Engineer: An arginine stands out on this target, a tail assembly chaperone, bringing a positive charge to a helical surface rich in leucine and phenylalanine. The binder is a nanobody, numbered sequentially rather than by an antibody scheme.

Target: MKPSDFFTRAKANEGERMPLSLPDGAPTDEWLLIRGVDSDEFRHAMDDFRRELLVLASVKDEAERAEKTEAARLKLNAALVIGWSFEVEFAEAALLEFLRESPYITAEVDRFASDRRRFFGKRSTGSPTD

Starting binder: EVQLVESGGGLVQPGGSLRLSCAASGRTVSIIIAGWFRQAPGQEREFVALILPSFGFTDYSDSAKGRFTISRDNAKNTVYLQMNSLKPEDTGVYFCAADISGEDFDLYWGQGTQVTVSS

In silico complex, binder last:
Amino acid sequence: MKPSDFFTRAKANEGERMPLSLPDGAPTDEWLLIRGVDSDEFRHAMDDFRRELLVLASVKDEAERAEKTEAARLKLNAALVIGWSFEVEFAEAALLEFLRESPYITAEVDRFASDRRRFFGKRSTGSPTD
Amino acid sequence: EVQLVESGGGLVQPGGSLRLSCAASGRTVSIIIAGWFRQAPGQEREFVALILPSFGFTDYSDSAKGRFTISRDNAKNTVYLQMNSLKPEDTGVYFCAADISGEDFDLYWGQGTQVTVSS
Repeated sequence: MKPSDFFTRAKANEGERMPLSLPDGAPTDEWLLIRGVDSDEFRHAMDDFRRELLVLASVKDEAERAEKTEAARLKLNAALVIGWSFEVEFAEAALLEFLRESPYITAEVDRFASDRRRFFGKRSTGSPTD
Repeated sequence: EVQLVESGGGLVQPGGSLRLSCAASGRTVSIIIAGWFRQAPGQEREFVALILPSFGFTDYSDSAKGRFTISRDNAKNTVYLQMNSLKPEDTGVYFCAADISGEDFDLYWGQGTQVTVSS
């Protein structure tokens, strides 16, 4: 084997489709296009997130700090999403609302993006494995 | 009410090691995001290490990479920073920050623990 057989960044940047299910588990034809945590864009989002945490350390008002912390976490989650199948324009505001209002999907995005196997070989197609 | 308590700071010679602890107490919570930051006298607070357990992800500043390790003990609601090969430039007050289970979506800060590396 060669060292390049172990490389993950290019596949993470390319992304993979994560199929969506309704809250009761019923499958749909909808999907999100998800980049992996090794991707350049997610890495950039992590740098921004770290800087935001430093800014939040200076915010005295608890309600303001809580609101901004939630916004920062959602924005970090949103950085994993490249696009979607919905017939609605893919835009940051719409994506943030979707992730905020669908916490089970937000949790699945995190698990999907963190699983490097999703971005390799025939098992990287987003289909569930048993 | 949630409180973060740092411990494990102290005086150490260059090349030495320290393990910092950050314990969350008050109520039954899960640590969602946790980090260590430090501040030297006359300097701004700077990032050291971050752990996001849900992503299985850790990140480090350039100065911490290869020498420091952040980890979490879920059973104790405790985050650790293992600091090896300490240098005089690592001297400062180390602060833990944690975002504790999503109910209040708030970032909590500890009071800080002093780390001094001098010969």

Analyst: That is target Arg73. The structures here are computed, so every effect on binding is a prediction, not a measurement.

Engineer: The first binder mutation is p.Asp99Leu, in CDR3. Asp99 lies against target Arg73 and forms a salt bridge with it. What happens?

Analyst: The modelled interaction gets stronger, and Leu99 is kept. It touches target Thr69 and Arg73, while binder Ile33 loses contact with Arg73. Arginine has a hydrocarbon stem, and nonpolar packing here may be worth more than the charge pair.

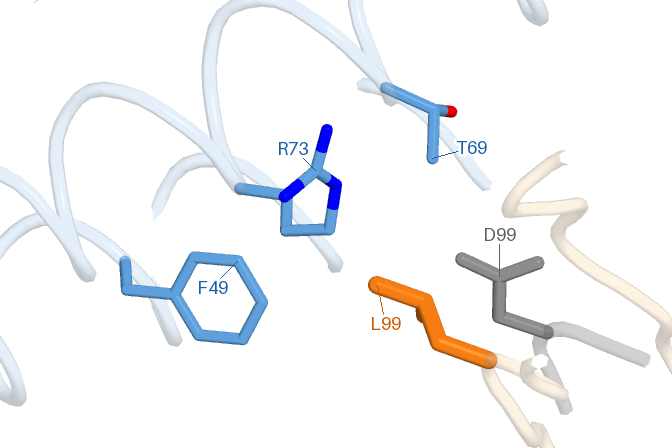
Close-up of p.Asp99Leu, with the old side chain gray, the new one orange, and target Phe49, Thr69 and Arg73 blue. The close-ups each come from a single predicted structure, whose polar contacts are dashed; some don't hold up in repeat predictions, and the text doesn't count them.

Engineer: In CDR2, Leu52 rests on target Met46. What does p.Leu52Asp do?

Analyst: It is predicted to weaken binding greatly, so Leu52 stays. No reliable bound arrangement emerges, leaving the new contacts unknown. Burying a charge beside methionine is a plausible cost.

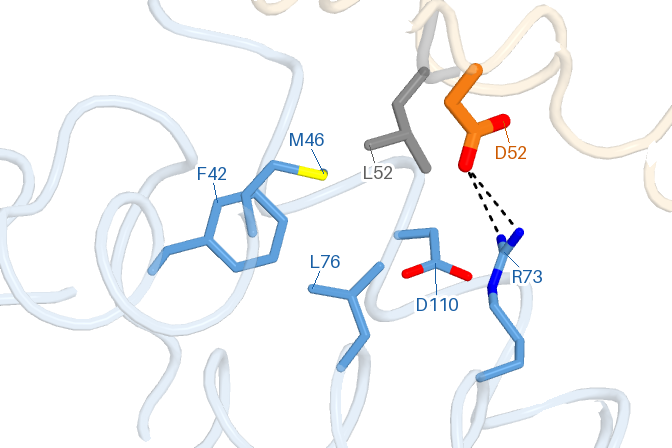
Close-up of p.Leu52Asp with target Phe42, Met46, Arg73, Leu76 and Asp110.

Engineer: And p.Leu50Tyr? This CDR2 leucine also touches target Met46 at this point.

Analyst: The variant is predicted to bind far more weakly and is dropped. Its placement on the target is uncertain, so I can only infer that tyrosine's bulky, polar-tipped ring fits poorly here.

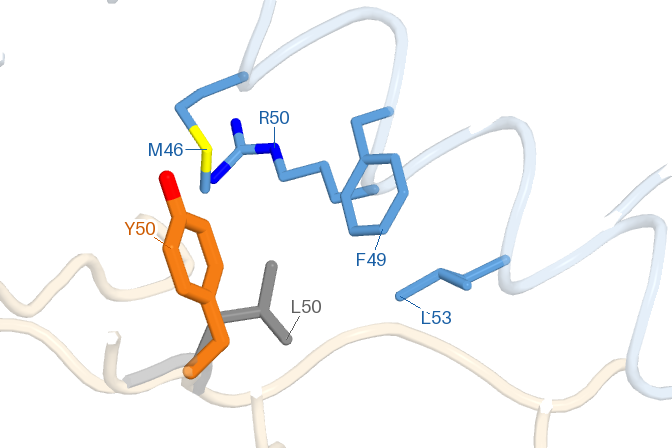
Close-up of p.Leu50Tyr, laid onto the earlier design's pose, with target Met46, Phe49, Arg50 and Leu53.

Engineer: Back in CDR3, Phe105 leans on target Arg73. How does p.Phe105Leu fare?

Analyst: It is predicted to strengthen binding and joins the best design so far. Leu105 holds on to Arg73 and also reaches target Thr69, suggesting that a smaller, branched side chain follows this helix better than a flat ring.

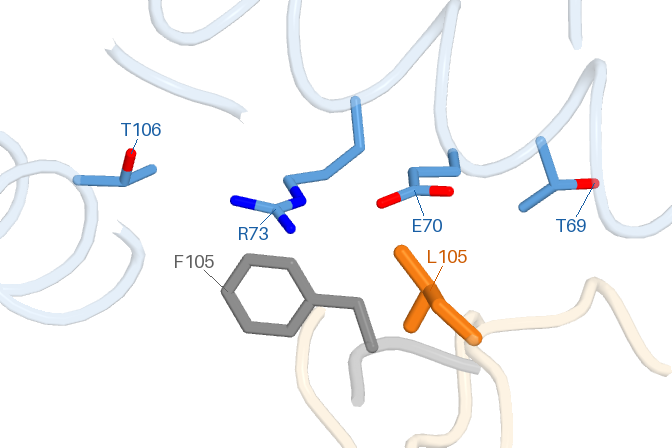
Close-up of p.Phe105Leu with target Thr69, Glu70 and Arg73.

Engineer: The next step pairs p.Phe55Leu in CDR2 with p.Asp106Asn in CDR3. Phe55 currently touches target Asp110, while Asp106 has a salt bridge to target Arg65 and contacts Ala66. What follows?

Analyst: This design is predicted to bind more tightly, and both mutations carry forward. Leu55 sits against target Val37, Phe42, Asp110 and Ser114. Asn106 packs against target Arg65 and Ala66, with hydrogen bonds to Arg65 and the backbone of Glu62 and Ala66.

Elsewhere, binder Ile33 regains target Arg73, binder Phe57 meets target Arg43, and binder Leu107 gains a backbone hydrogen bond with target Arg65. Leucine may fit more snugly, and asparagine's amide can donate hydrogen bonds that aspartate cannot, but neither mutation can be credited alone.

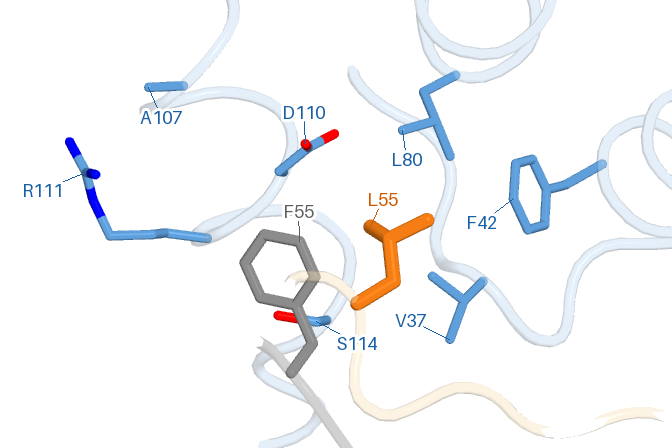
Close-up of p.Phe55Leu with target residues including Val37, Phe42, Asp110 and Ser114.

Engineer: What about p.Pro53Ile, at a CDR2 proline with no lasting target contact?

Analyst: Predicted binding is about the same, so Pro53 remains. Isoleucine finds no steady partner either. Binder Glu1 comes near the like-charged target Glu62, and binder Leu107 stops packing against target Arg65, with little net effect.

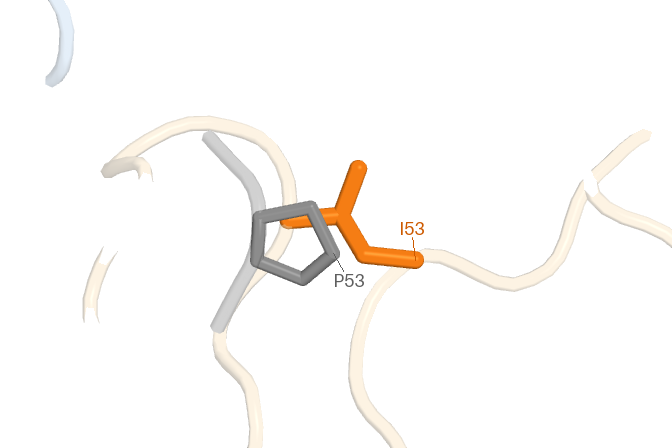
Close-up of p.Pro53Ile, with no target residue near enough to be drawn.

Engineer: Tyr108 in CDR3 only grazes target Glu62 and Arg65. What comes of p.Tyr108Phe?

Analyst: The modelled interaction is essentially unchanged, and Tyr108 stays. Phenylalanine just brushes Arg65, so the hydroxyl probably contributes little.

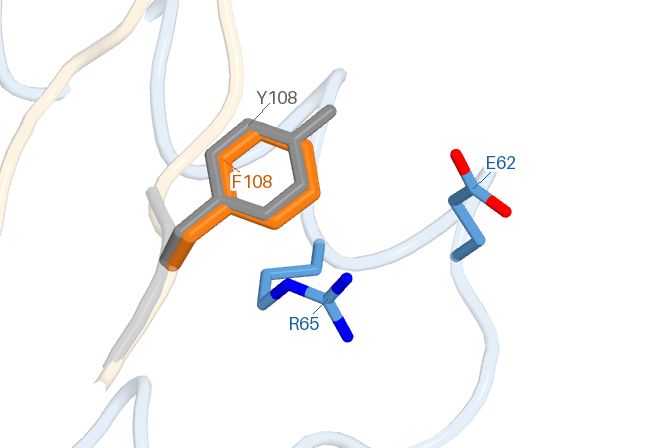
Close-up of p.Tyr108Phe with target Glu62 and Arg65.

Engineer: Now p.Ile32Thr in CDR1 comes with p.Leu55Ile in CDR2. Ile32 skims target Arg73, and Leu55 contacts target Val37, Phe42, Asp110 and Ser114. How do they do?

Analyst: Predicted binding holds level, and neither is adopted. Thr32 has no persistent contact, Ile55 keeps leucine's partners, and binder Leu52 loses target Met46. The patch around binder position 55 seems to accept either branched shape.

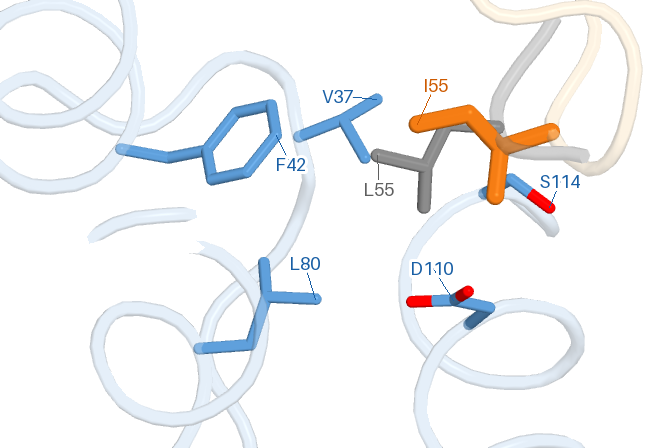
Close-up of p.Leu55Ile with target Val37, Phe42, Leu80, Asp110 and Ser114.

Engineer: Asp59 in CDR2 forms a salt bridge with target Arg50 but lies near the negative target Asp47. What does p.Asp59Ser give?

Analyst: It is predicted to bind about as tightly, so Asp59 is retained. Serine hydrogen-bonds to Arg50, and binder Phe57 parts from target Arg43. Relief from repulsion may offset the lost salt bridge.

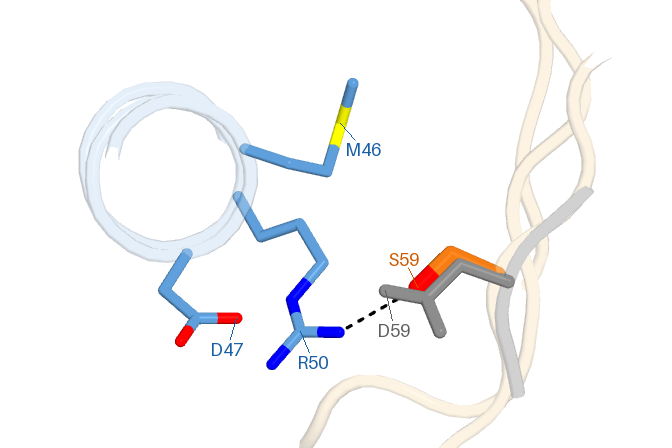
Close-up of p.Asp59Ser with target Met46, Asp47 and Arg50.

Engineer: In CDR1, Ile33 packs against target Phe49 and Arg73. What about p.Ile33Leu?

Analyst: The modelled interaction gets weaker, so Ile33 stays. Leucine keeps Phe49 but misses Arg73. Binder Leu50 picks up target Arg50, but binder Leu52 loses target Met46, and binder Leu107 loses its packing and backbone hydrogen bond with target Thr69. Moving the side chain's branch point may shift how the whole nanobody sits.

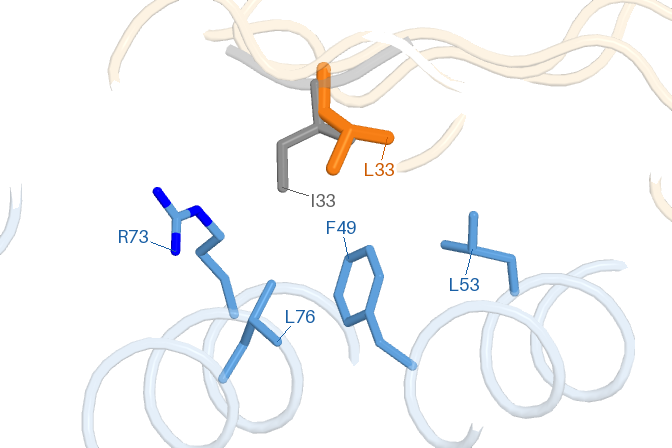
Close-up of p.Ile33Leu with target Phe49, Leu53, Arg73 and Leu76.

Engineer: This step combines p.Leu99Ile and p.Ser101Lys in CDR3. Leu99 now touches target Phe49, Thr69 and Arg73, while Ser101 has no regular partner. What is the result?

Analyst: There is no clear change in predicted binding, and both are set aside. Ile99 trades target Arg73 for Leu53, and Lys101 makes no stable contact. Binder Leu105 loses target Thr69, while binder Leu107 loses its packing with target Arg65 and its backbone hydrogen bond with Thr69. The new nonpolar contact may compensate, though the contacts don't fully explain the tie.

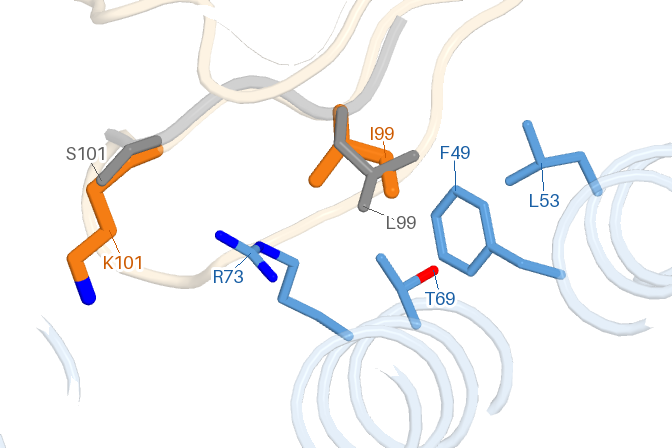
Close-up of p.Leu99Ile and p.Ser101Lys with target Phe49, Leu53, Thr69 and Arg73.

Engineer: Phe57 in CDR2 lies across target Val37, Phe42, Arg43 and Met46. How does p.Phe57Tyr compare?

Analyst: The modelled interaction is about equally strong, and tyrosine is not taken up. It keeps only Phe42 and Met46, which may be the contacts that matter most for a ring here.

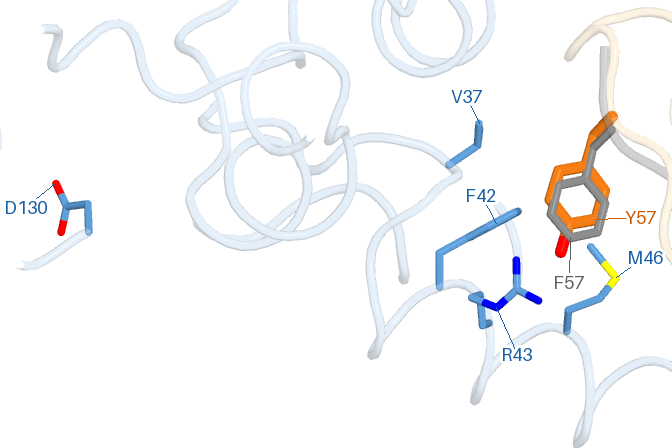
Close-up of p.Phe57Tyr with target Val37, Phe42, Arg43 and Met46.

Engineer: And p.Ser54Glu, where the CDR2 serine hydrogen-bonds to target Asp110?

Analyst: Predicted binding hardly moves, so Ser54 remains. Glutamate gives up that bond and only lightly meets target Ser114, suggesting the bond is dispensable.

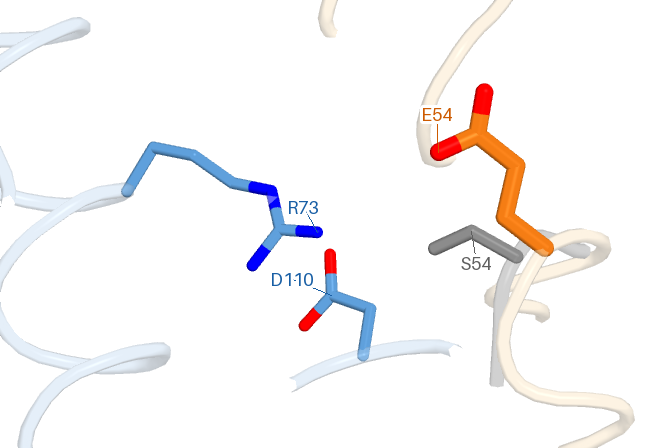
Close-up of p.Ser54Glu with target Arg73 and Asp110.

Engineer: What does p.Phe57Leu do, replacing the CDR2 ring that covers target Val37, Phe42, Arg43 and Met46?

Analyst: It is predicted to strengthen binding, giving a new best design so far. Leu57 contacts Val37, Phe42 and Met46. Binder Asp59 gains packing with target Met46, while binder Leu55 loses target Ser114. Since tyrosine makes little difference, a compact aliphatic group probably suits this patch better than either ring.

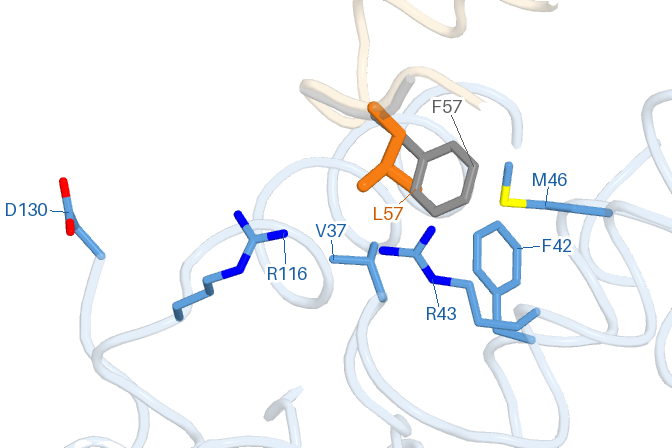
Close-up of p.Phe57Leu with target residues including Val37, Phe42, Arg43 and Met46.

Engineer: Ser54 in CDR2 still bonds to target Asp110. What happens with p.Ser54Gln?

Analyst: The variant is predicted to bind about as well, and serine stays. Glutamine hydrogen-bonds to target Arg73 instead, perhaps an even exchange.

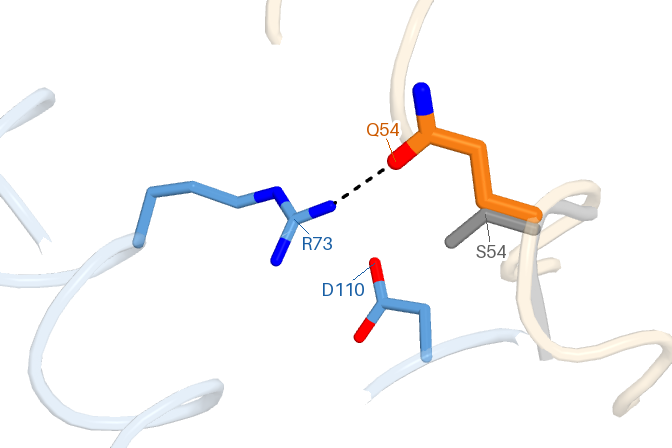
Close-up of p.Ser54Gln with target Arg73 and Asp110.

Engineer: Which design comes out best overall?

Analyst: The one carrying p.Phe55Leu, p.Phe57Leu, p.Asp99Leu, p.Phe105Leu and p.Asp106Asn. It is predicted to bind far more tightly than the start, with a confidently modelled interface.

Final binder: EVQLVESGGGLVQPGGSLRLSCAASGRTVSIIIAGWFRQAPGQEREFVALILPSLGLTDYSDSAKGRFTISRDNAKNTVYLQMNSLKPEDTGVYFCAALISGEDLNLYWGQGTQVTVSS

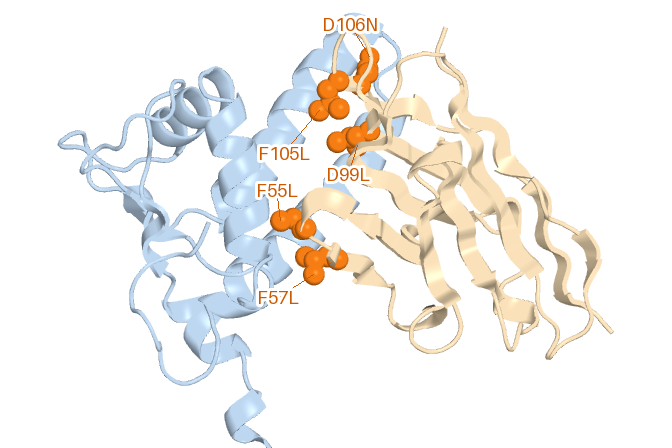
The whole final complex, with the target pale blue, the binder pale orange and the side chains that differ from the start as orange spheres.

Engineer: So what does this target want from a binder?

Analyst: The predictions favor branched, nonpolar side chains. Binder Leu99 and Leu105 cover target Thr69 and Arg73, and binder Ile33 spans target Phe49 and Arg73. Binder Leu57, with leucine or apparently isoleucine at 55, covers the patch around target Val37 and Phe42. Binder Asn106 and the Leu107 backbone supply hydrogen bonds near target Arg65, while framework Phe37, Arg45, Phe47 and Trp109 line the target helix from Arg50 to Ala57.

On the binder, the predictions argue against aspartate at 52, tyrosine at 50 and leucine at 33, and they prefer leucine to aspartate at 99 and to the rings tried at 57 and 105. The mutations tried at 32, 53, 54, 59, 101 and 108 make little predicted difference.